Recognition of a DUF4314 protein by a minibinder

The surface covered by this 88-residue minibinder was formed by several strands, their adjoining loops and a short helix of the target, a DUF4314 domain-containing protein from the Terrabacteria group. The strands and helix offered exposed hydrophobic side chains, while the loops carried several acidic ones. Every structure and binding outcome described here came from computational prediction rather than measurement.

Target sequence: MLKPGTWVKLIHMSDPYAPVPAGTYGIVTFIDSMGTAHVAWENGSSLGLIPGEDEFEIVADLAEIQGKSTG

Starting binder sequence: GPPPAHRQPPVPLSPEDKRRMAEIVRMILAIRMAMEDPAYATPERGLATPEDMLRRLDEIEQMAKKVPYAEQYLEVIRIEREAARALQ

Folding the sequences together gives this model.
């Protein structure tokens, strides 16, 4: 369930103009009436996520993802 | 095929605007990581305490007022500020 403040990691976006690269992190800023999640991406993009078309992960623990070594 | 109709076309962004927006997102990310794991909450990063995080968010807010989509960034900053206040 996406909402403002949700962190996401992009897996796949098939946008022909300026797609966000796979692996990029972003934060959801706004969900519009069509269900598109507007995202502020770490690469400076503002392209939205379309939940039925784009692939992404909701990231609940960003520190775990940054390669924290636990063995 | 044609551009997706439901994906908002961005305001034309200069390379400088994109760089500033990316910096804002990375700074917010650093704060979130510091909230989640003490290894990232260090004096070296300027994020050792919730008070440090709130001070950094004030700085980020001033940066955000100068970029496209300011209102969207300000909403995220408000959310992160409430999370940091909850840690005090």
């Amino acid at each position: 369930m996406l909402k403002p403040g949700t962190w996401v990691k992009l897996i796949h976006m098939s946008d022909p103009y300026a797609p966000v690269p796979a692996g990029t992190y972003g934060i959801v800023t706004f969900i519009d009436s069509m269900g598109t999640a507007h995202v502020a991406w770490e690469n400076g993009s503002s392209l939205g996520l379309i939940p039925g078309e784009d692939e992404f992960e909701i990231v609940a623990d960003l520190a775990e993802i940054q390669g924290k070594s636990t063995g | 095929g044609p551009p997706p109709a439901h994906r908002q076309p961005p305001v034309p962004l200069s390379p400088e605007d994109k760089r500033r927006m990316a910096e804002i997102v990375r700074m917010i990310l650093a704060i979130r990581m510091a909230m989640e794991d003490p290894a990232y909450a260090t004096p070296e990063r300027g994020l050792a305490t919730p008070e440090d995080m709130l001070r950094r968010l004030d700085e980020i807010e001033q940066m955000a007022k100068k970029v496209p989509y300011a209102e969207q960034y300000l909403e995220v900053i408000r959310i992160e500020r409430e999370a940091a206040r909850a840690l005090q």

In the starting complex, the binder's first helix lay across target Trp7, Ala40 and Leu62, and its third helix met target Pro4, Ile27 and Thr29. Its N-terminal loop reached toward target Asp15 and Asp54. Each step mutated the current lead, meaning the best design up to that point, and was judged against it.

The first step put alanine in place of Gly1, a binder loop residue with no lasting target contact. Predicted affinity was essentially unchanged, and the starting design remained the current lead. The alanine also stayed free of the target, although binder Met21 gained a contact with target Ala40.

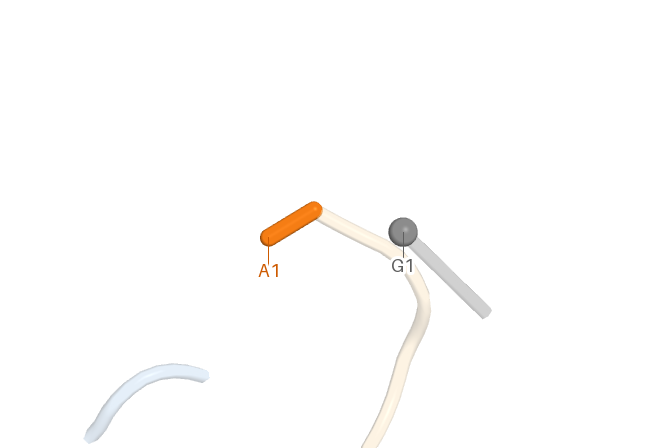
Alanine (orange) in place of Gly1 (gray), with the old binder overlaid on the new pose and no target residue (blue in other close-ups) near enough to draw. Dashes in these pictures mark polar contacts in a single prediction; the text follows the consensus of the predictions, so the two can differ.

The second step put histidine in place of Arg7 and isoleucine in place of Arg32. Arg7 had formed salt bridges with target Asp15 and Asp54, hydrogen-bonded to the Gly48 backbone and rested against Met13 and Ile50. Arg32 had touched target Leu62. The variant was a poorer predicted binder and was set aside. His7 kept target Met13 and Ile50 and hydrogen-bonded to Asp54, but lost the salt bridges and the backbone bond, while Ile32 met target Trp7 and Leu62. A shorter, mostly neutral histidine probably suited the acidic site less well, though neither mutation was tested alone.

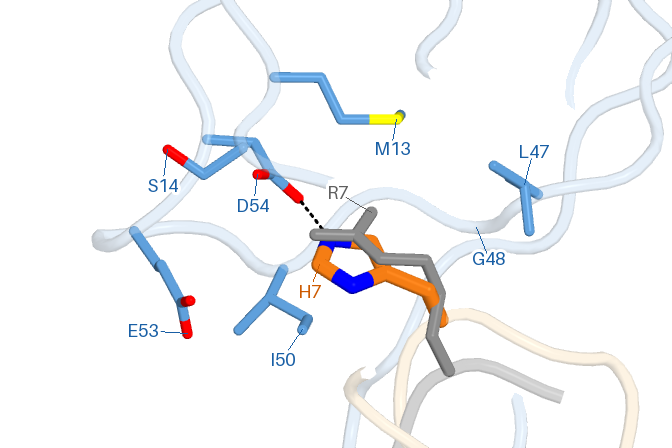
Histidine in place of Arg7, with target residues including Met13, Gly48, Ile50 and Asp54.

Next came isoleucine in place of Met35, a first-helix residue without a persistent target contact. Predicted affinity rose, and this variant became the current lead. Ile35 made no persistent contact in this model either, so the contacts did not explain the gain.

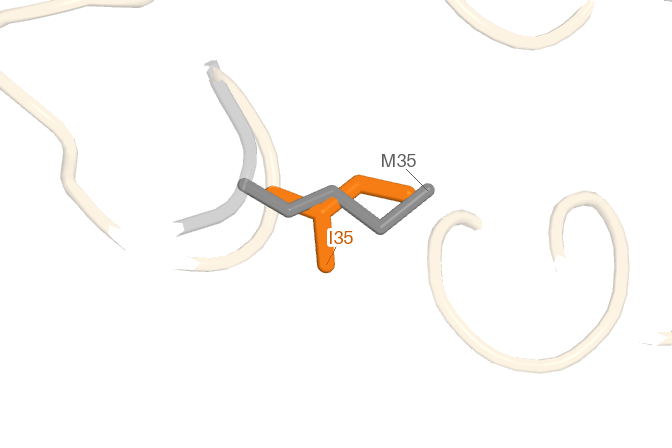
Isoleucine in place of Met35, with the old binder overlaid on the new pose and no target residue within drawing range.

The fourth step placed aspartate in place of Lys18, which lay against target Gly44 from the first helix. The mutation was predicted to diminish binding and was dropped. Asp18 only grazed target Gly44 and Ser46, and the binder shifted, gaining some contacts while its Leu29 left target Leu62 and Ile65. A short, negative side chain may have been a poor match for an already acidic surface.

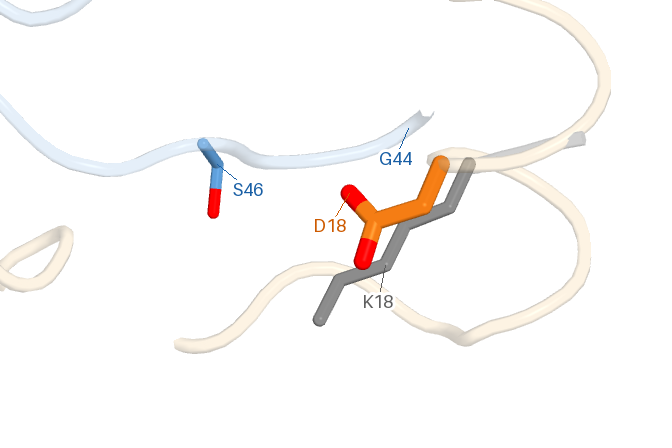
Aspartate in place of Lys18 near target Gly44 and Ser46, with the old binder overlaid on the new pose.

Tyrosine was then tried in place of Glu75, a third-helix neighbor of target Pro4. The exchange was predicted to be tolerated, without benefit, and was not kept. Tyr75 also touched Pro4, while binder Val76 lost target Ile27. This contact apparently did not depend on charge.

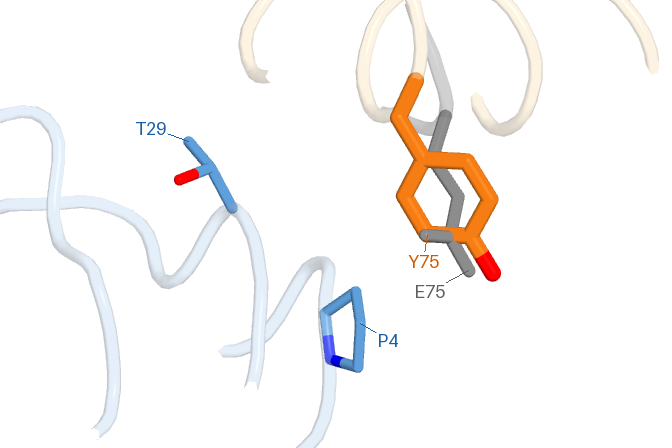
Tyrosine in place of Glu75, beside target Pro4 and Thr29.

The sixth step put valine in place of Glu36, which in the current lead only brushed target Leu62 from the first helix. Predicted affinity held steady, so glutamate stayed. Val36 settled against Leu62 and the pose moved: binder Pro10 gained target Phe30 and His38, but the losses included the salt bridge from binder Arg7 to target Asp15. These changes may have offset one another.

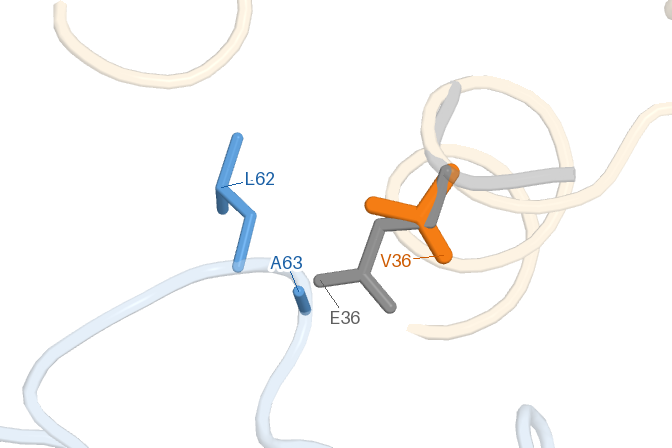
Valine in place of Glu36 near target Leu62 and Ala63, with the old binder overlaid on the new pose.

The seventh step combined leucine in place of Glu36, still just skimming target Leu62, with alanine in place of Gln72. From the third helix, Gln72 had hydrogen-bonded to target Thr29 and touched Phe30. Together the mutations were predicted to boost binding, and both joined Ile35 in the current lead. Leu36 lay against target Leu62, and Ala72 against target Pro4 and Thr29. In the shifted pose, binder Pro10, Met21 and Val25 gained target Phe30, Ala40 and Ile27, respectively, although some other contacts lapsed. A better nonpolar fit was a plausible cause, but neither mutation could be credited separately.

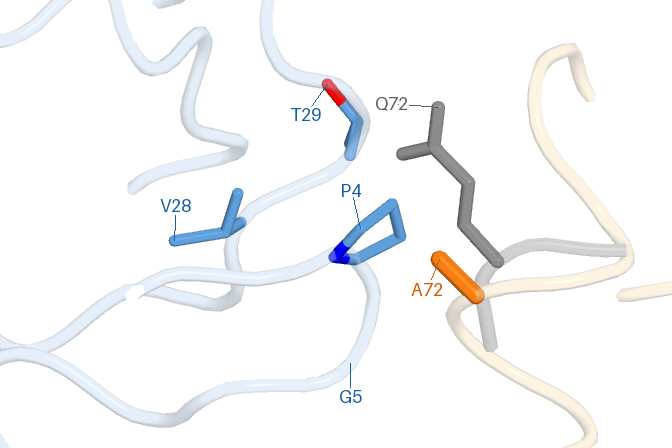
Alanine in place of Gln72 near target Pro4, Gly5, Val28 and Thr29, with the old binder overlaid on the new pose.

Asparagine in place of Pro9 followed, at a loop position touching target Ser46. Predicted binding was much the same, and proline was retained. Asn9 made only glancing contact with target Thr29 and His38, suggesting that the proline's contact had contributed little.

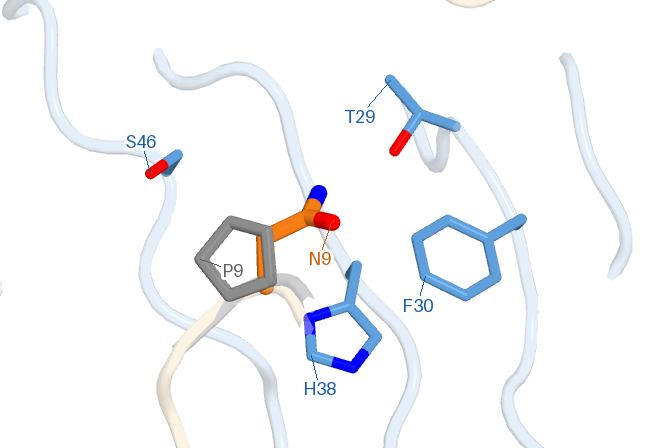
Asparagine in place of Pro9, with target Thr29, Phe30, His38 and Ser46.

The ninth step introduced lysine in place of Met21, which rested on target Ala40 from the first helix. Predicted affinity fell, and methionine stayed. Lys21 still reached Ala40 and added hydrogen bonds to target Ser46 and the backbones of Gly44 and Ser45, while binder Val25 lost target Ile27. The new bonds may not have repaid the cost of drawing a charged group out of water at a site suited to methionine.

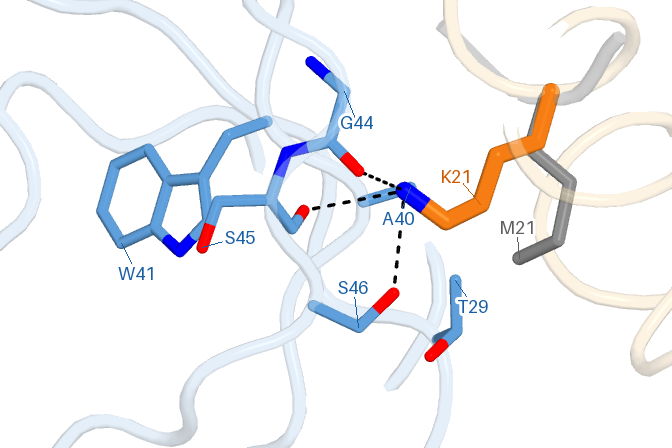
Lysine in place of Met21, with target residues including Ala40, Gly44, Ser45 and Ser46.

The tenth step put alanine in place of Tyr69, a loop residue lying on target Thr29 and Phe30. The result was a comparable predicted binder and was not carried forward. Ala69 scarcely reached target Ser46, and the binder repositioned, with its Lys18, Ala22 and Val25 gaining contacts as its Arg7, Pro10 and Met21 lost others. This rearrangement may have compensated for the missing ring.

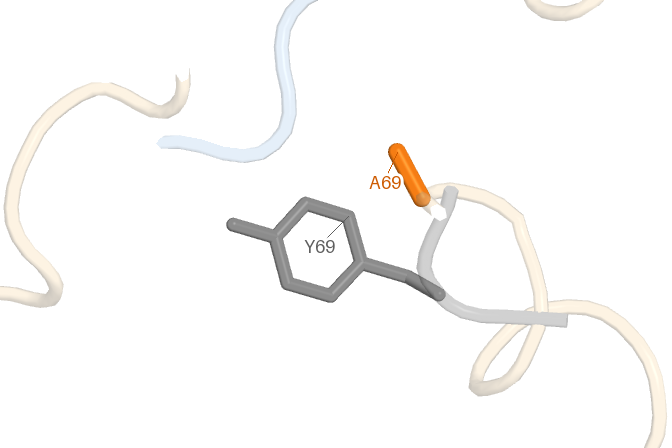
Alanine in place of Tyr69, with the old binder overlaid on the new pose and no target residue close enough to show.

The eleventh step paired histidine in place of Val25 with tryptophan in place of Ala83. Val25 had nestled among target Trp7, Ile27, Ala40 and Glu42, and Ala83 had touched target Leu62. The pair was predicted to be severely damaging and was rejected. His25 only grazed Ala40 and Glu42, Trp83 found no stable partner, and binder Met21 and Arg26 lost their hold on target Ala40 and Glu42, respectively. A larger, polar ring probably fitted poorly in valine's hydrophobic niche, though the bulky tryptophan could also have been responsible.

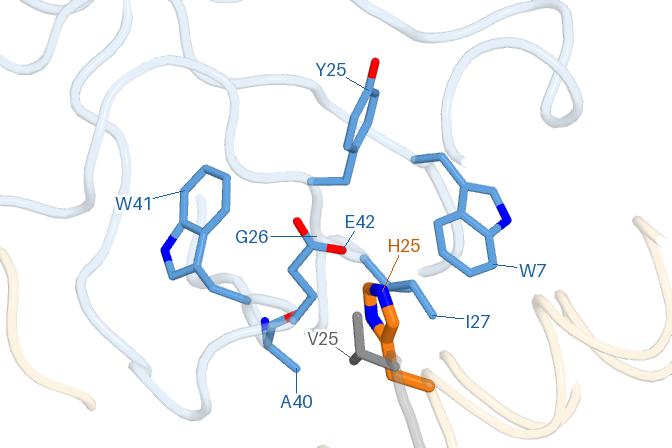
Histidine in place of Val25, with target residues including Trp7, Ile27, Ala40 and Glu42.

Arginine was next tried in place of Gln8, a loop residue in faint contact with target His38 and Leu47. Predicted affinity hardly moved, and the current lead stood. Arg8 merely brushed His38, and binder Glu80 lost target Leu62. The added charge seemed to find no partner.

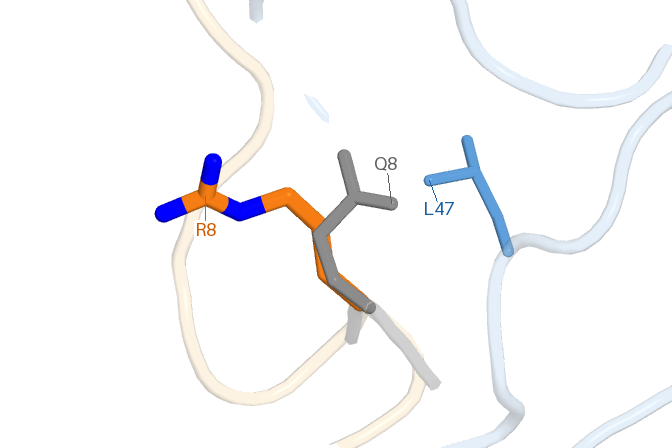
Arginine in place of Gln8, beside target Leu47.

The thirteenth step put alanine in place of Pro9, the neighbor of target Ser46. This was predicted to be tolerated but brought no gain and was not adopted. Ala9 lightly touched target His38. As with asparagine, the result suggested that proline's rigid ring was dispensable here.

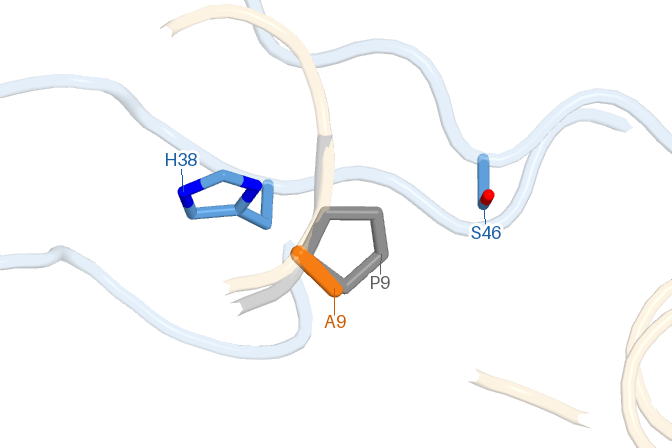
Alanine in place of Pro9, with target His38 and Ser46.

Leucine in place of Ile28 altered a first-helix residue lying against target Trp7. The mutation was predicted to be advantageous and entered the current lead. Leu28 touched the same tryptophan, and binder Glu80 lost target Leu62, so the contacts offered no clear explanation. Moving the side-chain branch away from the backbone may have favored the helix or improved the fit against the indole ring.

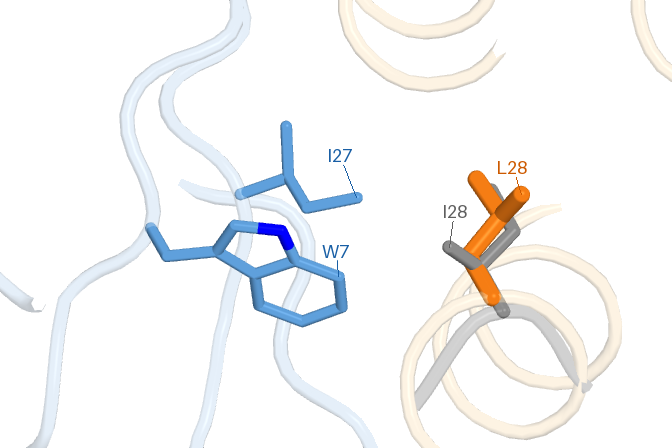
Leucine in place of Ile28, with target Trp7 and Ile27.

The fifteenth step combined methionine in place of Pro3, which touched target Tyr17 and Leu47, with tyrosine in place of Met21, which touched target Ala40. A poorer predicted binder resulted, and neither mutation was kept. Met3 retained only Leu47, Tyr21 stayed on Ala40, and binder Arg7 no longer pressed against target Leu47 and Gly48. Either a loosened loop or the larger residue at position 21 could have accounted for the decline.

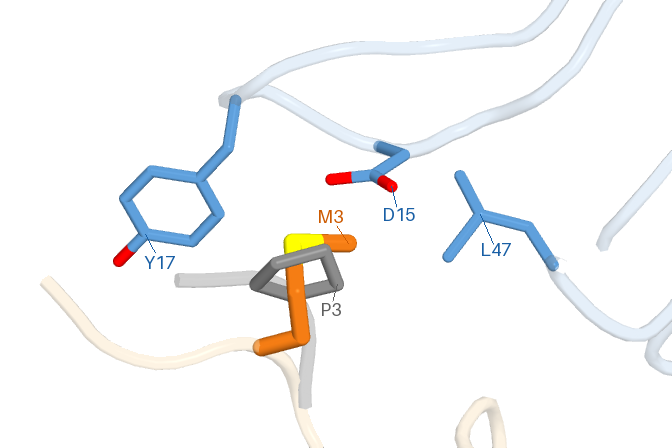
Methionine in place of Pro3, with target Asp15, Tyr17 and Leu47.

The sixteenth step tested tyrosine in place of Met21 alone, again opposite target Ala40. Predicted affinity fell and the mutation was discarded, showing that tyrosine was unfavorable even with Pro3 intact. Tyr21 kept Ala40 and binder Tyr73 gained target Thr29, so no lost contact explained the result. Taken with the lysine variant, it suggested that this site preferred a side chain both flexible and nonpolar.

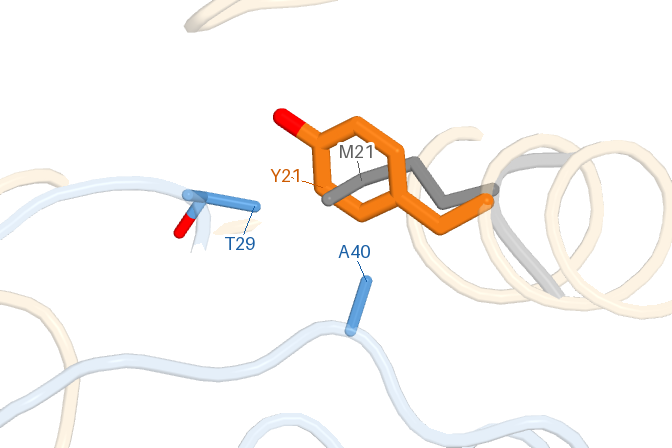
Tyrosine in place of Met21, with target Thr29 and Ala40.

The best design overall came from the fourteenth step and carried leucine in place of Ile28, isoleucine in place of Met35, leucine in place of Glu36 and alanine in place of Gln72. It was a far better predicted binder than the start, with a confidently modelled interface.

Final binder sequence: GPPPAHRQPPVPLSPEDKRRMAEIVRMLLAIRMAILDPAYATPERGLATPEDMLRRLDEIEQMAKKVPYAEAYLEVIRIEREAARALQ

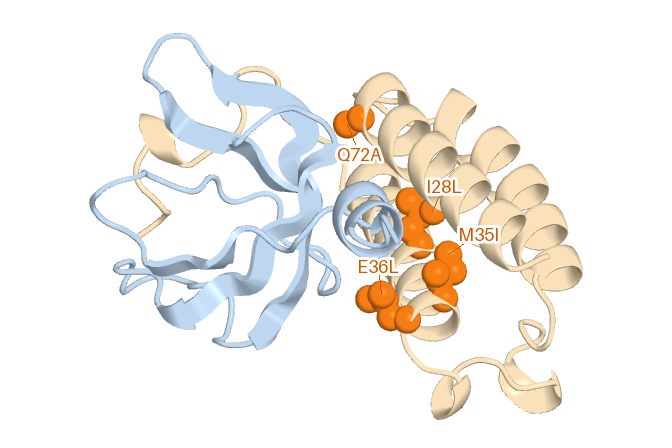
The whole final complex, with the target pale blue, the binder pale orange and side chains that differ from the start as orange spheres.

The predictions favored a binder that covered the target's strands with closely fitting hydrophobic side chains. Binder Val25, Leu28, Leu29 and Val76 gathered around target Trp7, while binder Met21 and Tyr73 covered target Ala40. Aliphatic Ile35 and Leu36 both met target Leu62 in the final model, the leucine having been favored together with a small alanine at position 72. In the binder's loop, Arg7 supplied a long, positive side chain that paired with target Asp54 and bonded to the target backbone. Binder positions 1, 8, 9, 69 and 75 accepted the substitutions tried, without predicted gain. The changes to avoid, according to the predictions, were aspartate at 18, lysine or tyrosine at 21, the joint replacement of Arg7 and Arg32 and, most strongly, bulky rings at 25 and 83 together.